The target is a ToxN/AbiQ family toxin from a type III toxin-antitoxin system of Acinetobacter: MSKPLRFYTIKDDFINKMKSLDFKIQNNYGGTRPYVGVLMVINGLNYYAPLSSYKPKQDKINNITVFKLHEKGNPNNKLGVIHINNMFPVIEDQLIEITIDVTDKYGRLLQNQYEFILHYQEEIQAQALQLYNLVNKNKNSFIARLSCDFKLLESALYD

The starting design is an 85-residue minibinder: MSKEELEARKKELEQRFLVLRAIIDERGEELPEDLKKALEEGDIDLAVELLEEFQDLIEDPFVKEVIEIWIEDLREYKEIIEELQ

Predicted complex (target, then binder):
């Protein structure tokens, strides 16, 4: 099994820099938004994607842009999504690994998400690579217009 | 384009409308009531006009892009509906 996926927060200054280049990068909520990675490695750059809690309108999104999460073994208990389309490369020193604290309610949610993500890690990583290739093949497609500009963001990090 | 291809594209665009609306809601923007009514009634020309007006009020560039896609897809949808008649 490849290196396990883990949860991180990302420093605000980095997010603000990347948002100035690509408006598809989501709000960081003062450094509290969780991200999951490493989804893939492209030319030495590690990719991370934002994570959200469940919202009912996510049920209408039935395409490659998200990976839906539910309680392991219980598909009726929906836990949110990974926004694969909003993945981007992150320099390692900008990451802060999240320690999951199951003594509070939010930490228990994260633990349930984490257990599902580990079980489906290969599928999640395959979907990330598939989306990467799809977006780069046709930047004007529906999926690409909803996704980050991966090549632009990569070039900004090789600066 | 054959009738079967037009019907398939029509269905695809209908699914896109659901996705685009869901993204706007997730980003915290609420559609104006007149726009909701135009969409519900299937008044494509009015819906496009109201989406253009709504787009001008939006500050979030991503929501503006989502609205732009929706407008483009509605114009295509209108052409498909007219060709299927």
């Amino acid at each position: 099994m490849s290196k396990p996926l883990r949860f991180y927060t990302i420093k605000d200054d980095f997010i603000n820099k990347m948002k100035s280049l690509d408006f598809k990068i989501q709000n960081n909520y003062g450094g509290t938004r969780p991200y999951v990675g490493v989804l893939m490695v492209i030319n030495g750059l590690n990719y991370y994607a934002p994570l959200s809690s469940y919202k009912p309108k996510q049920d209408k999104i039935n395409n490659i842009t998200v990976f839906k999460l539910h309680e392991k073994g219980n598909p009726n208990n929906k836990l949110g999504v990974i926004h694969i389309n909003n993945m981007f490369p992150v320099i390692e020193d900008q990451l802060i690994e999240i320690t999951i604290d199951v003594t509070d309610k939010y930490g228990r949610l994260l633990q349930n998400q984490y257990e599902f993500i580990l079980h489906y890690q290969e599928e999640i990583q395959a979907q990330a690579l598939q989306l990467y290739n799809l977006v780069n093949k046709n930047k004007n497609s529906f999926i690409a217009r909803l996704s980050c500009d991966f090549k632009l963001l990569e070039s900004a990090l090789y600066d | 384009m054959s009738k079967e291809e037009l019907e398939a594209r029509k269905k695809e665009l209908e699914q896109r409308f659901l996705v685009l609306r869901a993204i706007i809601d997730e980003r915290g923007e609420e559609l104006p009531e007149d726009l909701k009514k135009a969409l519900e009634e299937g008044d494509i020309d009015l819906a496009v006009e109201l989406l253009e007006e709504f787009q001008d009020l939006i500050e979030d560039p991503f929501v503006k892009e989502v609205i732009e896609i929706w407008i483009e897809d509605l114009r295509e949808y209108k052409e498909i509906i007219e060709e299927l008649q």

The binder's first and fourth helices face a site that combines hydrophobic target residues (F23, I61, F142, L146) with basic ones (R33, K55, K57, K60, R145). All structures and effects on binding are computed estimates, untested by experiment. Each variant is made from, and compared with, the best design so far, called the working design.

## Variant 1

The binder changes from R to K at position 16 and V to L at position 66. R16 rests on target F142, while V66 grazes target L146. Once these mutations are introduced, the binder is predicted to bind more weakly. Both new residues keep the old contacts, which leaves the loss unexplained.

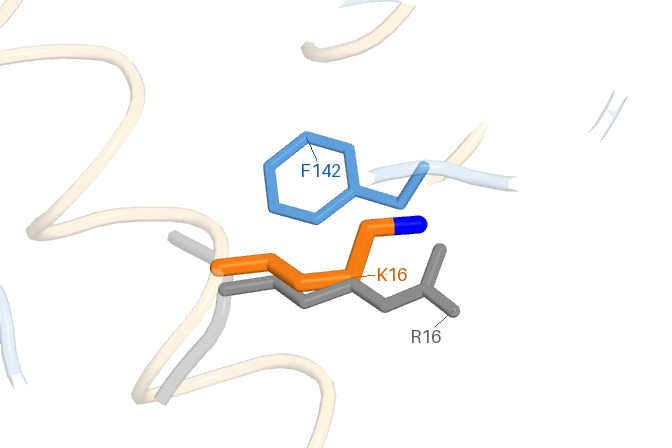
R to K at position 16 beside target F142, with the old side chain gray, the new one orange and target residues blue. Each close-up shows one of several predicted models, with close polar atoms joined by dashes; the text counts only contacts that most of the models share.

## Variant 2

Consider R to H at position 16, again replacing the arginine on target F142. It helps predicted binding and enters the working design. H16 still meets F142, binder L20 reaches target L146, and binder R27 hydrogen-bonds to the backbone of target F23 and I25. A compact ring may let the helix settle closer.

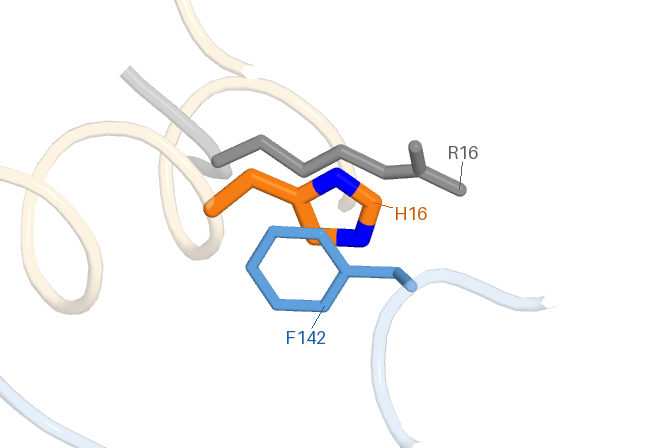
R to H at position 16, with target F142.

## Variant 3

The mutation is E to N at position 26, where glutamate hydrogen-bonds to target S52 and lies against H83. Against the working design, it likely ties on predicted binding and is not kept. The shorter asparagine only brushes target Q26, S52 and K55, so the old contacts appear dispensable here.

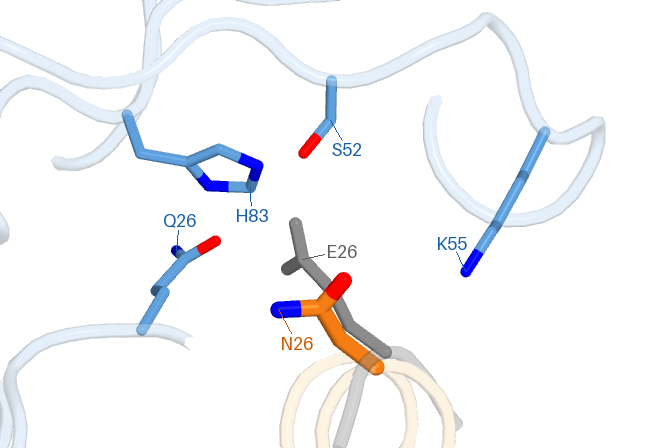
E to N at position 26, with target Q26, S52, K55 and H83.

## Variant 4

This variant combines E to S at position 26, F to D at position 62 and D to L at position 73. E26 meets target S52 and H83, F62 sits against target F23, K24 and L146, and D73 skims target F142. Predicted affinity falls sharply, and the binder cannot be placed reliably. Putting a charge on a hydrophobic patch at position 62 is a plausible cause, though it is not tested alone.

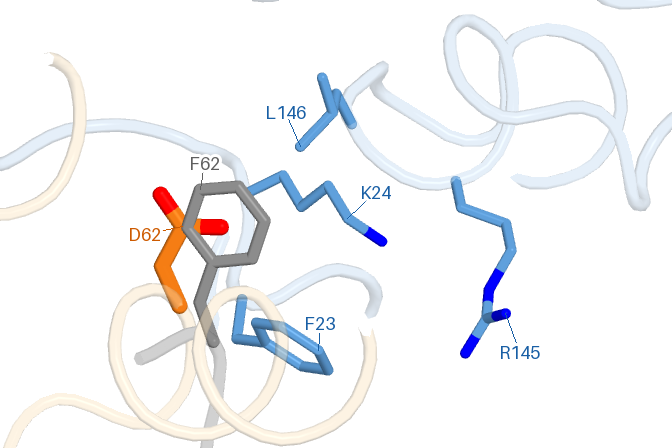
F to D at position 62, with target F23, K24, R145 and L146.

## Variant 5

The mutations are F to Y at position 62 and I to E at position 69. F62 touches target F23, K24 and L146, and I69 touches target F142, R145 and L146. Once both are introduced, modeled binding weakens. Y62 hydrogen-bonds to target N86 and the L146 backbone, while E69 forms a salt bridge with R145 but leaves F142 and L146. The lost hydrophobic contact may outweigh the polar gains.

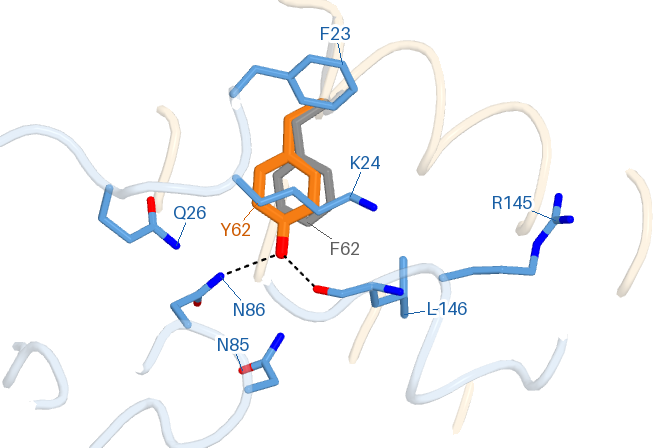
F to Y at position 62, with target F23, K24, N86 and L146.

## Variant 6

Consider R to D at position 21 with A to G at position 22. Both old residues graze target K57, and A22 also grazes target I61. The pair helps predicted binding, and both are carried forward. D21 forms a salt bridge with K57, G22 remains peripheral, and the backbone of binder D25 hydrogen-bonds to target K55. Turning repulsion into attraction is a likely reason, although glycine may contribute.

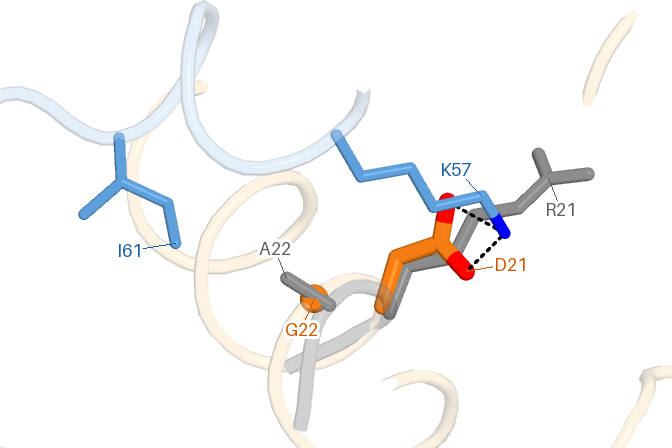
R to D at position 21 and A to G at position 22, with target K57 and I61.

## Variant 7

Here the mutations are R to K at position 27 and E to H at positions 65 and 72. R27 hydrogen-bonds to the target backbone from F23 to I25, and both glutamates pair with target R145. Against the working design, the variant likely loses on predicted binding. K27 trades its backbone bonds for one to target Q26 and lies near the like charge of target R33. H65 meets F23 and the R145 backbone, but neither histidine keeps its salt bridge. Any of these changes could be responsible.

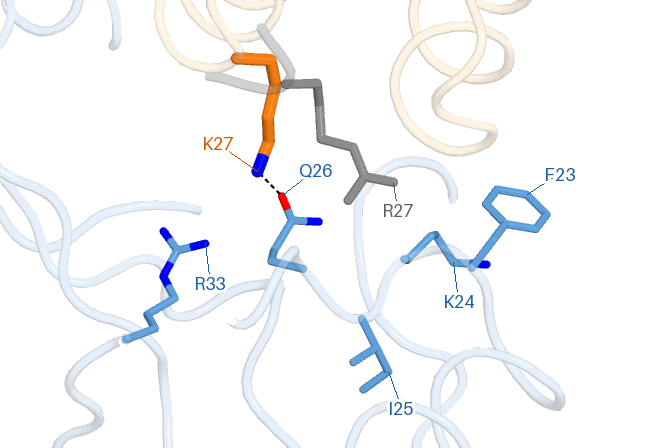
R to K at position 27, with target F23, K24, I25, Q26 and R33.

## Variant 8

The binder takes V to I at position 19, D to L at position 21 and I to M at position 23. V19 touches target I61 and F142, D21 pairs with target K57, and I23 rests on target L146. Predicted affinity goes down. I19 exchanges I61 for target N63, M23 adds target T65, and L21 touches K57 without complementing its charge. Binder D25 takes over that salt bridge, so the cost may also lie in fitting the bulkier side chains.

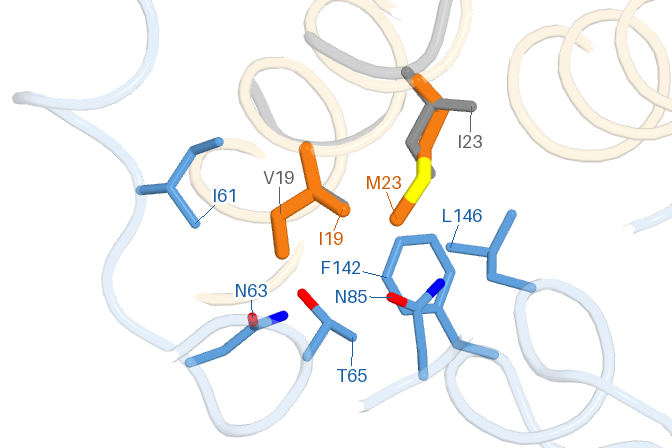
V to I at position 19 and I to M at position 23, with target I61, N63, T65, F142 and L146.

## Variant 9

The mutation is Q to H at position 55, in the third helix, where glutamine makes no lasting target contact. Once it is introduced, the binder is predicted to be neither tighter nor weaker. Histidine also stays clear of the target, and it is not kept.

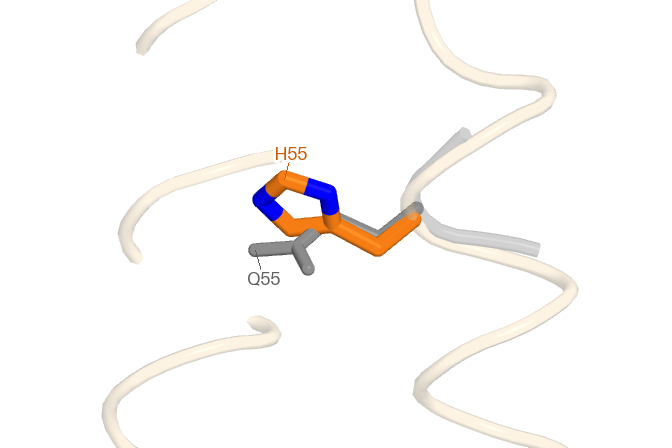
Q to H at position 55, with no target residue near enough to draw.

## Variant 10

Consider E to N at position 65 with I to V at position 69. E65 pairs with target R145, and I69 spans target F142, R145 and L146. Together they hurt predicted binding severely. N65 gives up the salt bridge for contact with target F23 and the R145 backbone, while V69 no longer reaches L146. Weakening neighboring contacts at once may loosen the fourth helix.

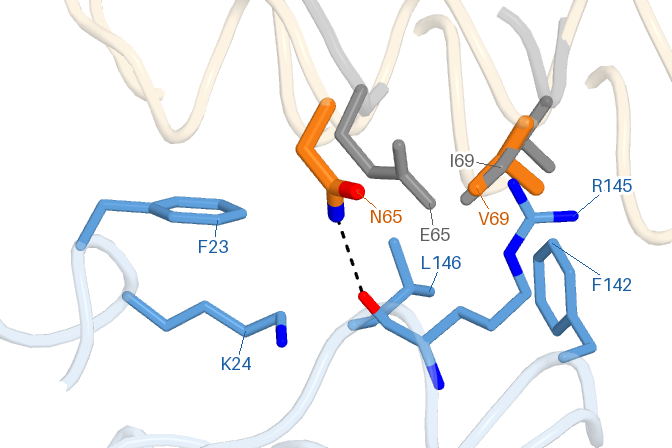
E to N at position 65 and I to V at position 69, with target F23, F142, R145 and L146.

## Variant 11

This variant has F to V at position 62 and I to A at position 69, replacing residues that between them cover target F23, K24, F142, R145 and L146. Against the working design, it loses heavily on predicted binding. V62 retains only F23, A69 hardly reaches R145, and binder R27 loses its backbone bonds. The smaller side chains probably leave the hydrophobic surface poorly filled.

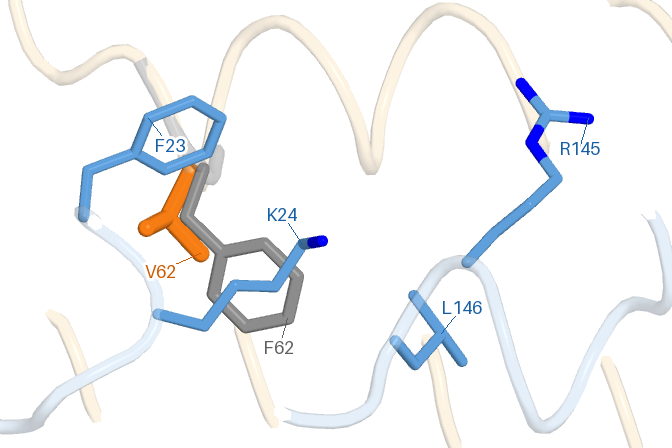
F to V at position 62, with target F23, K24, R145 and L146.

## Variant 12

Now I to E at position 69 is made alone, replacing the isoleucine against target F142, R145 and L146. Predicted affinity goes down. E69 keeps F142 and pairs with R145, but loses L146, while binder E65 and E72 lose their own bridges to R145. The new charge seems merely to displace existing partners, at the price of hydrophobic contact.

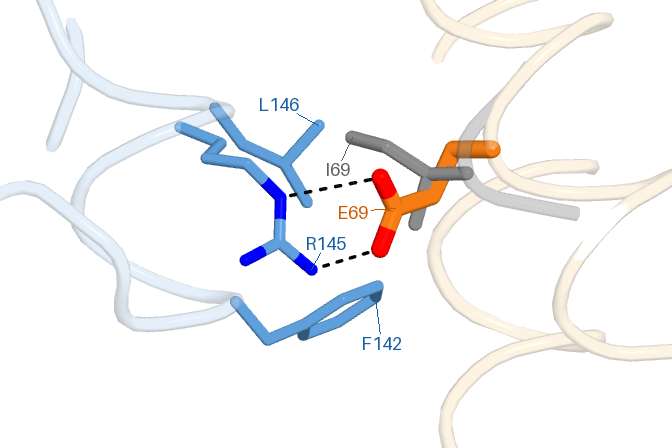
I to E at position 69, with target F142, R145 and L146.

## Variant 13

The mutations are H to W at position 16, V to M at position 19 and E to Q at position 26. H16 touches target F142, V19 touches target I61 and F142, and E26 meets target Q58 and H83. Once they are introduced, the binder is predicted to be much weaker. W16 stays on F142, M19 leaves it, and binder Q26 meets target S52 and H83. Crowding near F142 is possible, but the contacts do not explain so large a loss.

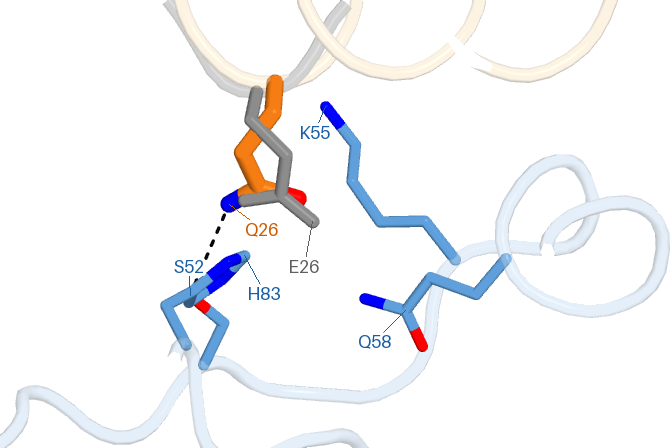
E to Q at position 26, with target S52, K55, Q58 and H83.

## Variant 14

Consider L to A at position 18, where leucine lies against target K60. It leaves predicted binding about the same and is not kept. Alanine still touches K60, suggesting that the extra bulk adds little.

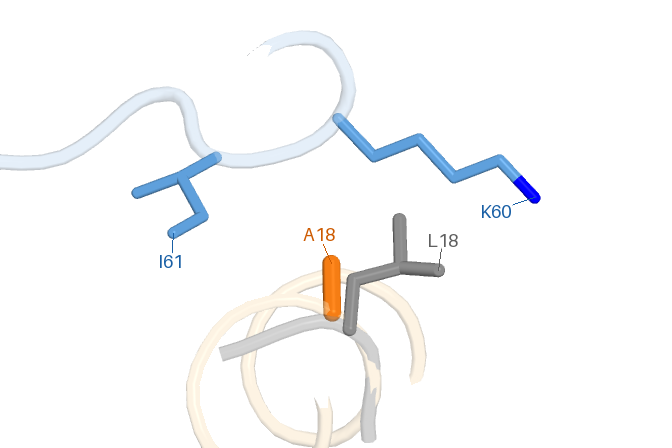
L to A at position 18, with target K60 and I61.

## Variant 15

This variant joins L to A at position 18, F to Y at position 62 and E to L at position 65. L18 touches target K60, F62 covers target F23, K24 and L146, and E65 pairs with target R145. Against the working design, it likely wins on predicted binding, and all three are carried forward.

Y62 preserves the ring's contacts and adds hydrogen bonds to target N86 and the L146 backbone. L65 rests on F23, A18 meets target K60 and I61, and binder Q15 bonds to the neighboring target backbone. Since the alanine alone is neutral, the gain probably comes from positions 62 and 65, whose shares cannot be separated. In variant 5, the mutation at position 69 may have masked a benefit from tyrosine.

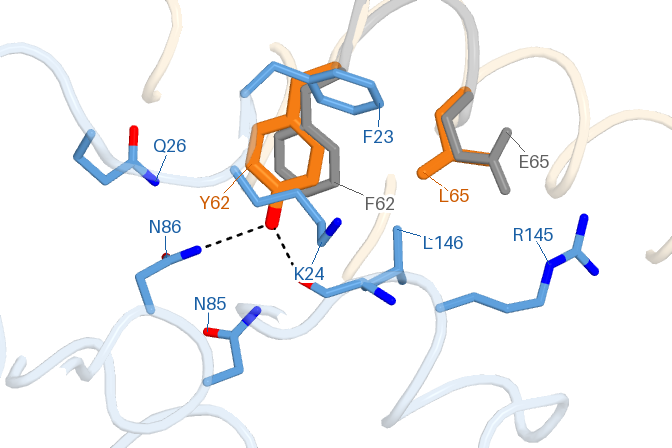
F to Y at position 62 and E to L at position 65, with target F23, K24, N86, R145 and L146.

## Variant 16

The binder takes A to S at position 18, D to E at position 25 and E to T at position 26. A18 touches target K60 and I61, D25 touches target K57, and E26 now pairs with target R33 and K55 beside H83. Predicted affinity goes down. S18 bonds to the K60 backbone and E25 stays on K57, but T26 makes only glancing contacts and binder Q15 disengages. The lost salt bridges may matter, although removing this charge is tolerated in variant 3.

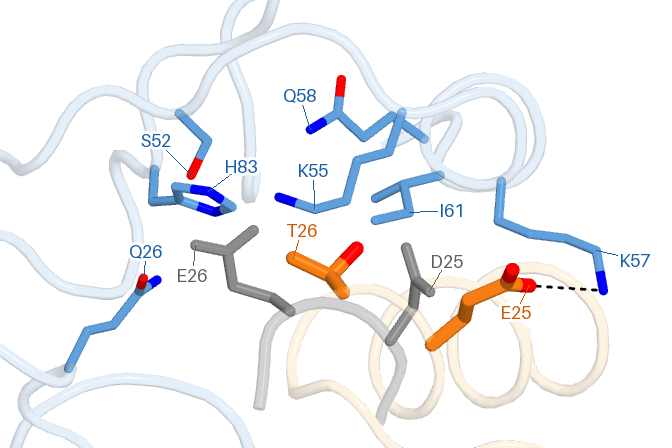
D to E at position 25 and E to T at position 26, with target K55, K57, Q58, I61 and H83.

## Variant 17

The mutations are E to Q at position 26 and Y to L at position 62. E26 pairs with target R33 and K55, while Y62 covers target F23, K24 and L146 and hydrogen-bonds to N86. Once both are introduced, modeled binding weakens. Binder Q26 bonds only to target S52, L62 retains only F23, and binder R27 loses its hydrogen bonds. The missing ring is a likely cause, perhaps together with the missing charge.

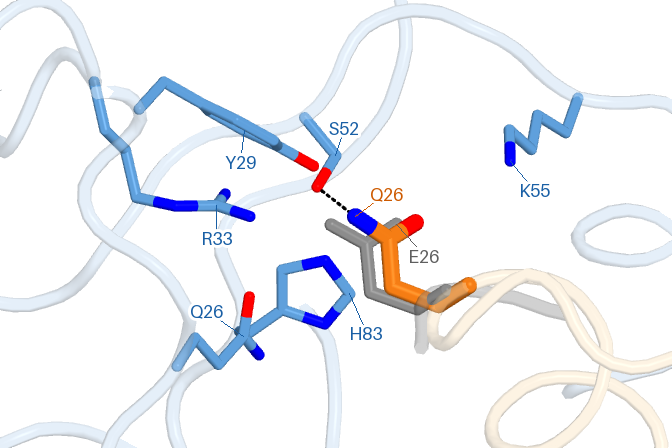
E to Q at position 26, with target R33, S52, K55 and H83.

## What the target wants

The best design is variant 15, with H16, A18, D21, G22, Y62 and L65 differing from the start, and it is predicted to bind far better: MSKEELEARKKELEQHFAVLDGIIDERGEELPEDLKKALEEGDIDLAVELLEEFQDLIEDPYVKLVIEIWIEDLREYKEIIEELQ

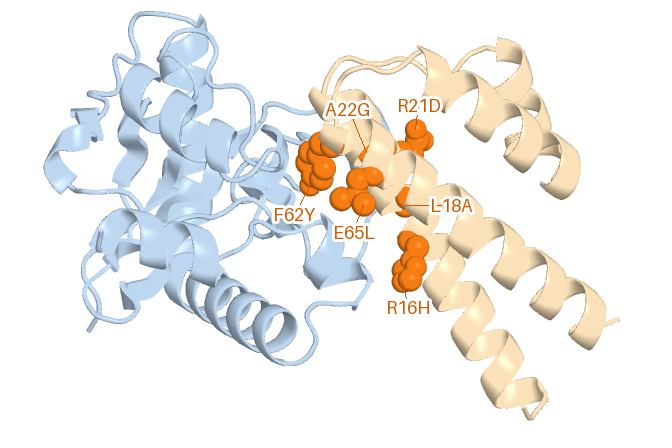
The final complex, with the target pale blue, the binder pale orange and side chains that differ from the start as orange spheres.

The predictions favor a well-filled hydrophobic center. Binder H16, V19, L20, I23 and I69 cover target F142 and L146, while P61, Y62 and L65 surround target F23. Position 62 appears to need an aromatic ring, with tyrosine adding hydrogen bonds. Position 69 does best with isoleucine and position 16 with histidine.

Around this center, the models favor acids facing the target's basic residues: binder D21 at K57, binder E68 and E72 at R145 and, less certainly, binder E26 at R33 and K55. Binder R27 and Q15 supply hydrogen bonds to the target's loop backbone. The predictions argue against small or charged side chains at positions 62 and 69 and, more tentatively, against extra bulk at position 19 or a positive charge facing target K57.